Scientist: The target is a TPR repeat-containing protein from Shewanella sp. HN-41: MFIKSEQFFDAKLALKELCHLSPRYLTKLAHLEFLTGDSLAAVNTYNEYLSQFGEDIHAWIALANVFIRLGAIESAQIALNYVLSVEPDNKQATTLLSSLS

The starting nanobody, numbered sequentially along its chain, is: QVQLVESGGGSVQAGGSLRLSCAASGVTSSIFGMGWFRQAPGKQREFVAAINLRNGRAYYADSVKGRFTITRDNAKNTMYLQMDSLKPEDTAVYYCNANARTRGGLLEAYWGQGTQVTVSS

In silico complex, binder last:
């Protein structure tokens, strides 16, 4: 779905307000920031989420993908290795990690 | 910056025990996980154990499950590795590792200098 940049801006504002009510919306905001090319904002938003929900391996994988787009390969590897320490049979993390070598 | 200091290495006979310690200092609030790796001569560094600093949950390599126990002391920013039923194949330099968030949200790994563990027959 293609959305005008104005509509993305409005969606980000709405999600920021929702994050005041519940931190569970932080991953939705981070994903929208990532999709719209605001990768540095996405990093900050995922890290805010993970400071509270550090066991959420889905969010760690999402953050690793943001790092890959930024070219922050060492950060991506650290995130993916953390996922594998928690869930050694995670195929998504294994596949991503092998593509970085 | 984070500094890691290992201690507790040494020589023991097979079947013996050792307890390694790793004290973290510096910007320790940025650390989200700590763990132990080891490297034997001529081999790649390998994962041994890790602990999540928020909930205390521990994770182990298959080769050490049931023999090694990782714990932490919240008050001292110190992590421990209790190594029981040691085997000659556990002989290696053991490295403490901490993973942290840096400014700008990137991640960085910190390593200690290593402590030698030698297990003789």

Colleague: Every structure and effect on binding here is computed, not measured.

Scientist: True or false: with glutamine in place of the binder's Gly33, predicted binding is weaker.

Colleague: False, it is tighter, so we keep the mutation. This CDR1 glycine has no steady contact, whereas glutamine packs on the target's Tyr82 and hydrogen-bonds to Ser85. Its length and polar tip probably suit both.

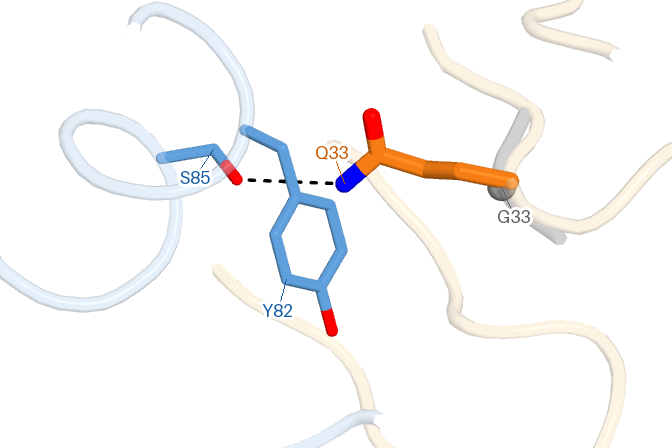
Glutamine in place of Gly33 beside Tyr82 and Ser85, with old side chains gray, new ones orange and target residues blue. In every panel, a dashed line is a polar contact in that particular model; some don't hold up in repeat predictions, and the text doesn't count them.

Scientist: Do leucine in place of Arg57, lysine in place of Tyr59 and histidine in place of Arg101 tighten binding over the best design so far?

Colleague: No, predicted binding is far weaker, with no reliable pose. Beforehand, Arg57 grazes the target's Glu55, Tyr59 hydrogen-bonds to Glu55 and packs on Ser85 and Val86, and Arg101 hydrogen-bonds to the target's Asn47. Any of these could matter.

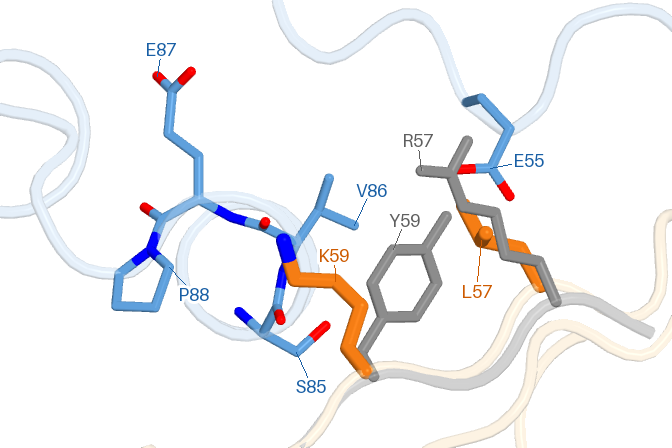
Leu57 and Lys59, overlaid on the earlier pose, near the target's Glu55, Ser85 and Val86.

Scientist: What do serine in place of Asn55, aspartate in place of Tyr59 and aspartate in place of Leu107 do to the complex?

Colleague: They greatly weaken it in the prediction, and the pose is again uncertain. Asn55 and Tyr59 both start out hydrogen-bonded to the target's Glu55, while Leu107 nestles against its Phe67, Ser75, Ile78 and Ala79. Negative charges beside a glutamate and in a greasy patch are plausible causes.

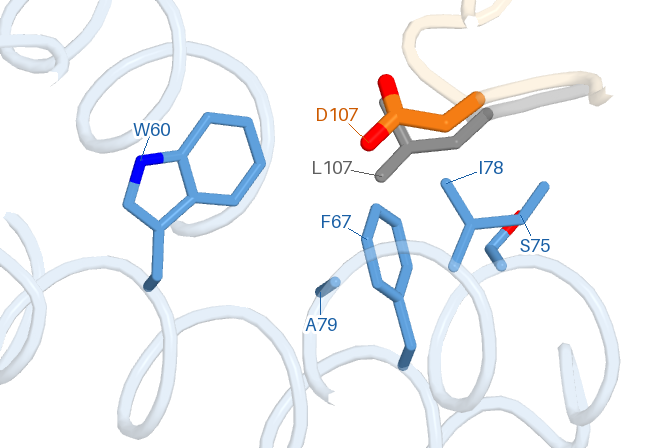
Asp107, overlaid on the earlier pose, among the target's Phe67, Ser75, Ile78 and Ala79.

Scientist: Does phenylalanine in place of Gly104 make a better or worse binder?

Colleague: A predicted worse one. Either residue at this CDR3 position only brushes the target's Val43 and Asn44, so the contacts don't explain it.

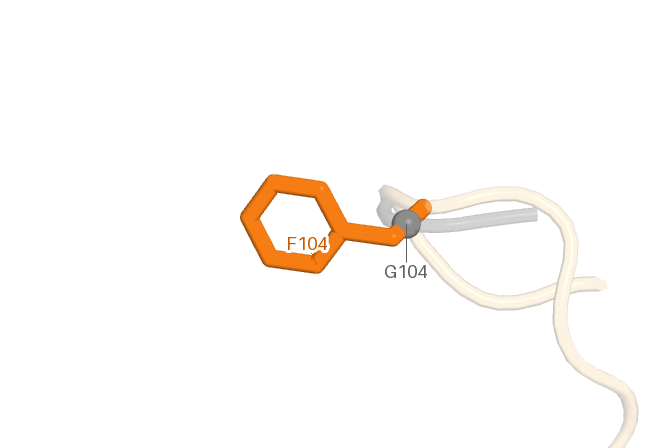
Phenylalanine in place of the binder's Gly104.

Scientist: How does binding shift with arginine in place of Glu108?

Colleague: It is predicted to stay about level, so we leave that out. Both side chains just skim the target's Ile78, perhaps why reversing the charge matters little. Elsewhere, the binder's Asn52 gains packing on the target's Tyr82.

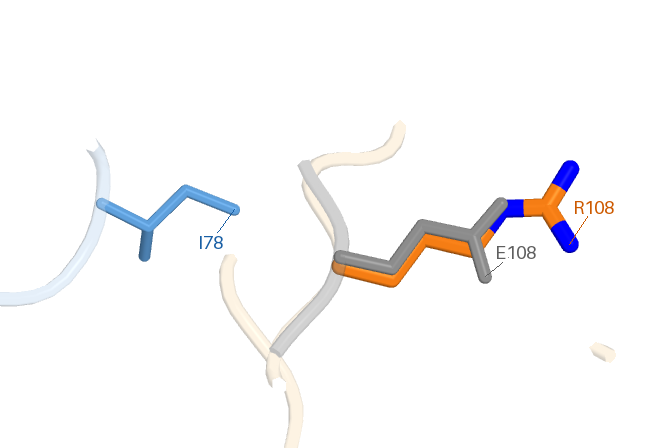
Arginine in place of Glu108 near the target's Ile78.

Scientist: True or false: threonine in place of Tyr59 loosens binding.

Colleague: True, as modelled. Threonine loses the hydrogen bond to the target's Glu55 and hardly reaches Ser85 and Val86. The binder's Asn52 loses its bond to Glu55 too. This CDR2 position seems to need tyrosine's reach.

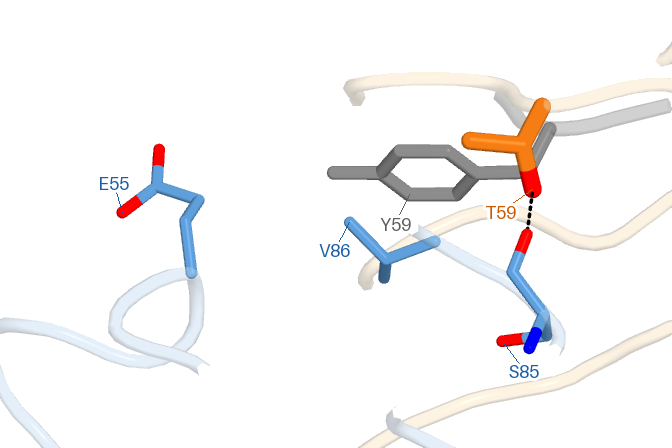
Threonine in place of Tyr59, with the target's Glu55, Ser85 and Val86.

Scientist: With isoleucine in place of Leu53 and phenylalanine in place of Gly104, is binding tighter?

Colleague: Yes, in the prediction, and both carry forward. Position 53 has no steady contact either way, and Phe104 still only brushes the target's Val43 and Asn44. Since Phe104 alone does worse, Ile53 or the pairing presumably helps. The binder's Asn52 gains packing on the target's Tyr82, but that also happens with Arg108 without benefit, so the cause is unclear.

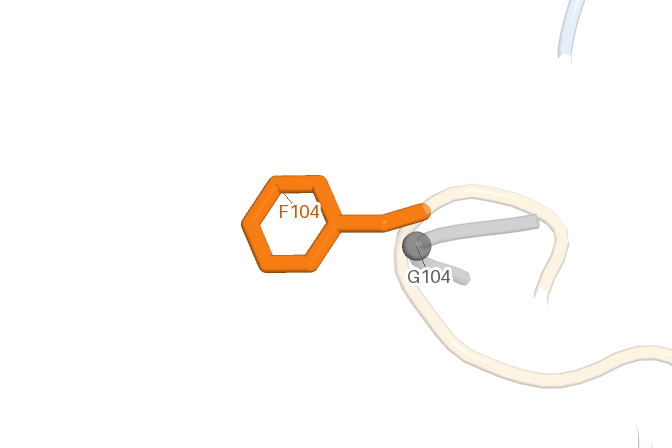
Phenylalanine in place of the binder's Gly104, in the variant with Ile53.

Scientist: What does alanine in place of Arg103 do to the complex's strength?

Colleague: Nothing notable is predicted, and it isn't kept. Neither residue steadily touches the target.

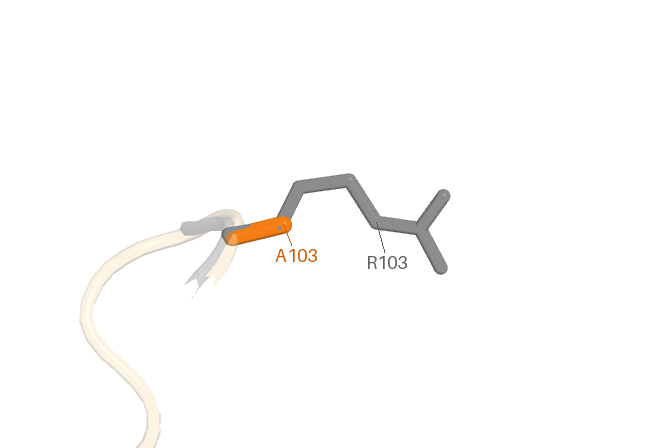
Alanine in place of the binder's Arg103.

Scientist: Take serine in place of Asn55, alanine in place of Arg103 and arginine in place of Glu108. Better or worse?

Colleague: A predicted better binder, and now the best design so far. Serine preserves the hydrogen bond to the target's Glu55, Ala103 makes no steady contact, and Arg108 grazes the target's Glu74 as well as Ile78. Ala103 and Arg108 each look neutral singly, but serine is never tested alone, so the credit stays with the trio.

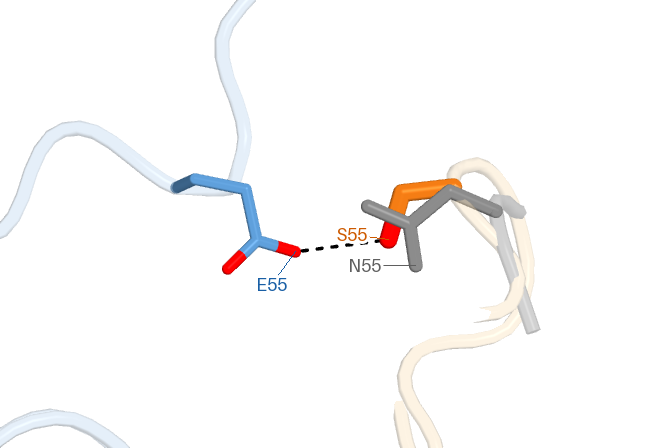
Serine in place of Asn55 beside the target's Glu55.

Scientist: How does binding shift with arginine in place of Tyr59 and tryptophan in place of Leu106?

Colleague: Sharply downward, by prediction. Arg59 retains packing on the target's Val86 but loses Ser85 and the bond to Glu55. Leu106 rests on the target's Phe67, and tryptophan adds Leu40, Leu70 and Ala72. That wider contact may fail to offset losing tyrosine, or may itself crowd the loop.

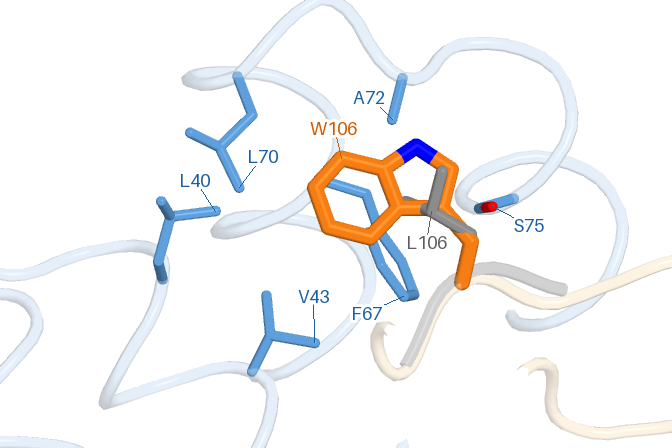
Tryptophan in place of Leu106 near the target's Leu40, Phe67, Leu70 and Ala72.

Scientist: True or false: lysine in place of Arg57, phenylalanine in place of Gly105 and isoleucine in place of Leu106 weaken binding.

Colleague: True, in the model. Lysine packs on the target's Glu55 as arginine does. Phe105 leans on the target's Asn44 but loses glycine's backbone hydrogen bond to Asn47, while Ile106 leaves Phe67 and scarcely reaches Ser75. Those CDR3 losses are the likelier causes.

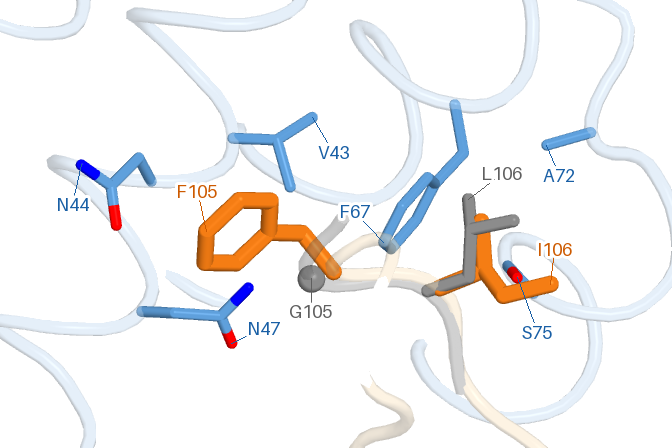
Phe105 and Ile106 near the target's Asn44, Asn47, Phe67 and Ser75.

Scientist: Do proline in place of Tyr59 and aspartate in place of Asn99 tighten binding?

Colleague: No, predicted binding is far weaker. Proline keeps only the target's Ser85, losing Glu55 and Val86, and the binder's framework Phe47 comes off Ser85. Asp99 packs on the target's Ile78 like asparagine, but a charge there may add to the cost.

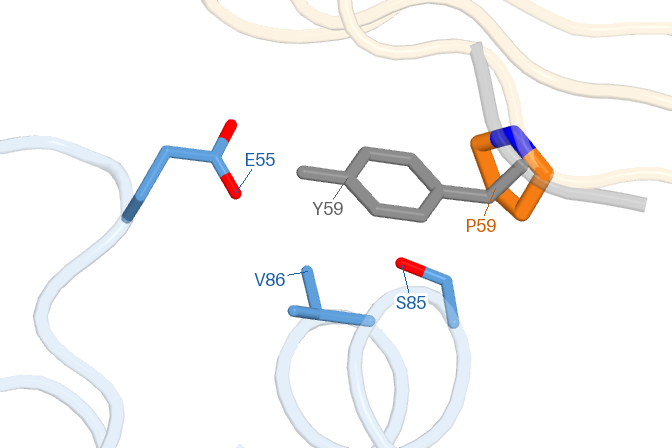
Proline in place of Tyr59, with the target's Glu55, Ser85 and Val86.

Scientist: What does phenylalanine in place of Leu107 do to the complex?

Colleague: Little to its predicted strength, so leucine stays. The ring keeps leucine's packing and backbone hydrogen bond to the target's Ser75, and also reaches Trp60 and Leu63. The patch apparently accepts either hydrophobic residue.

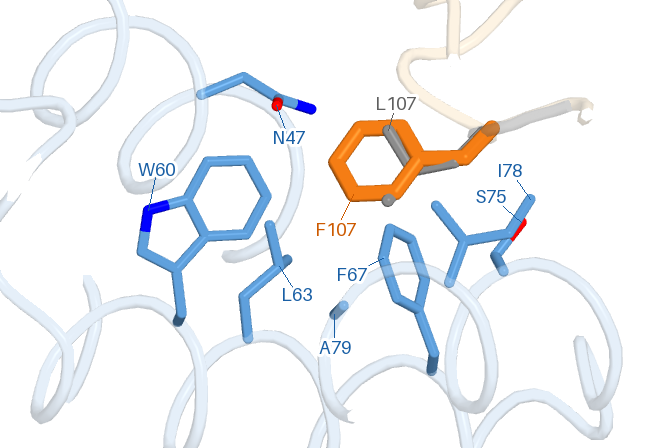
Phenylalanine in place of Leu107 among the target's Trp60, Leu63, Phe67, Ser75 and Ile78.

Scientist: Is the binder better or worse with tyrosine in place of Leu106?

Colleague: Neither; predicted binding is comparable, and we keep leucine. Tyrosine holds on to the target's Phe67 and adds Ala72, suggesting that covering Phe67 is what counts.

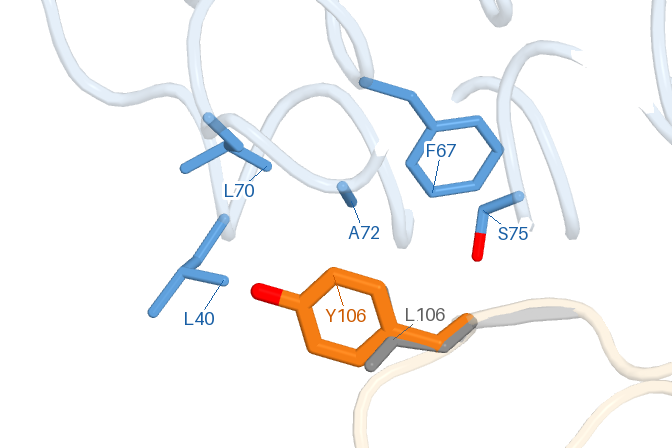
Tyrosine in place of Leu106 near the target's Phe67 and Ala72.

Scientist: How does binding shift with lysine in place of Arg54 and glutamine in place of Leu106?

Colleague: It is predicted to fall steeply. Arg54 hydrogen-bonds to the backbone of the target's Ser51. Lysine bonds there through its own backbone, packs on Ser51 and Gln52, and forms a salt bridge with Glu48. Polar Gln106, though, only skims the target's Phe67, Ala72 and Ser75. The binder's Arg57 and Ala109 also lose their packing on the target's Glu55 and Ile78, respectively. The lost packing may outweigh the salt bridge.

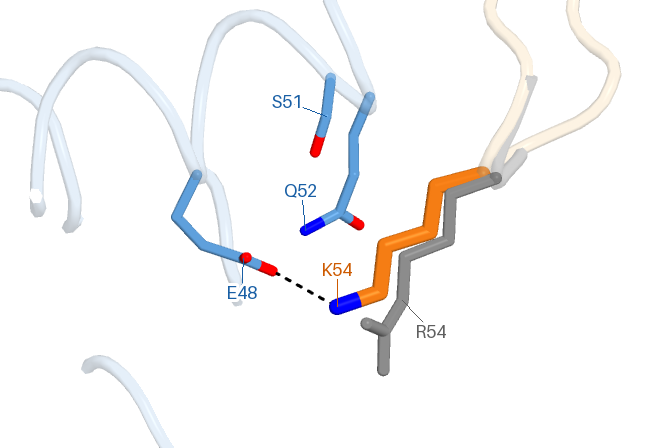
Lysine in place of Arg54 near the target's Glu48, Ser51 and Gln52, with the old binder overlaid on the new pose.

Scientist: True or false: tyrosine in place of Asn52, glycine in place of Ser55 and tyrosine in place of Phe104 weaken binding.

Colleague: True, and greatly, as computed. Tyr52 still packs on the target's Tyr82 but loses asparagine's hydrogen bonds to it and Glu55. Gly55 loses serine's bond to Glu55 too, while Tyr104 merely brushes the target's Val43. Dismantling the CDR2 polar network is the likely cause.

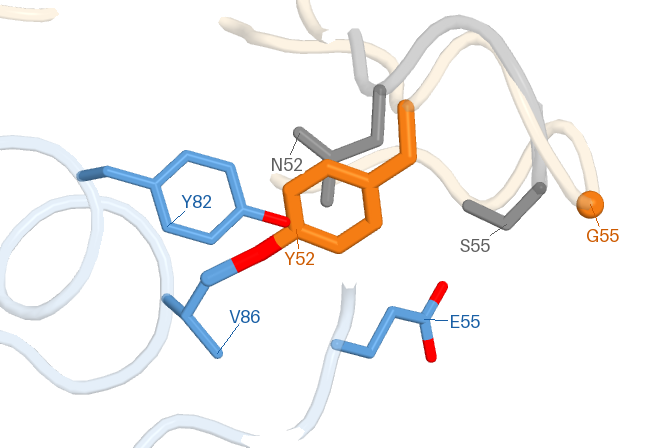
Tyr52 and Gly55 near the target's Glu55, Tyr82 and Val86.

Scientist: With glutamine in place of both Asn52 and Arg101, is binding tighter?

Colleague: No, it is predicted to be much weaker. Gln52 only grazes the target's Gly54, Glu55 and Tyr82, without asparagine's hydrogen bonds. Gln101 packs on the target's Asn47 but lacks arginine's bond to it. Side-chain length probably matters, though this step cannot separate the two positions.

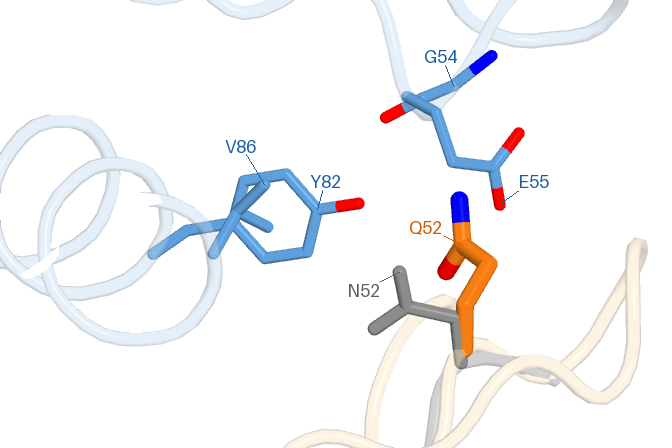
Glutamine in place of Asn52 near the target's Gly54, Glu55 and Tyr82.

Scientist: Which design is best overall?

Colleague: The one with Gln33, Ile53, Ser55, Ala103, Phe104 and Arg108. It is predicted to bind far better than the start, with a confidently modelled interface: QVQLVESGGGSVQAGGSLRLSCAASGVTSSIFQMGWFRQAPGKQREFVAAINIRSGRAYYADSVKGRFTITRDNAKNTMYLQMDSLKPEDTAVYYCNANARTAFGLLRAYWGQGTQVTVSS

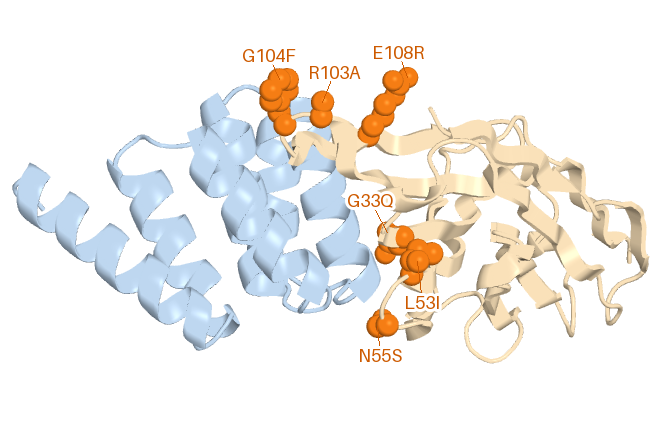
The final complex, with the target pale blue, the binder pale orange and the changed side chains as orange spheres.

Scientist: So what does this target want from a binder?

Colleague: The predictions favor polar partners around its Glu55, Tyr82 and Ser85: the binder's Gln33, short Asn52, a hydrogen-bonding residue such as serine at 55, and Tyr59, which also covers the target's Val86. On the CDR3 side, they favor Arg101 and the Gly105 backbone bonding to the target's Asn47, leucine or tyrosine at 106 against its Phe67, and leucine or phenylalanine at 107 against its Phe67, Ile78 and Ala79. Binder positions 103 and 108 look tolerant.

They argue against replacing Tyr59 and, less firmly because those mutations come in groups, against enlarging Asn52 or Gly105 or putting polar or charged residues like glutamine and aspartate at 106 and 107. Extra contacts alone do not reliably improve predicted binding.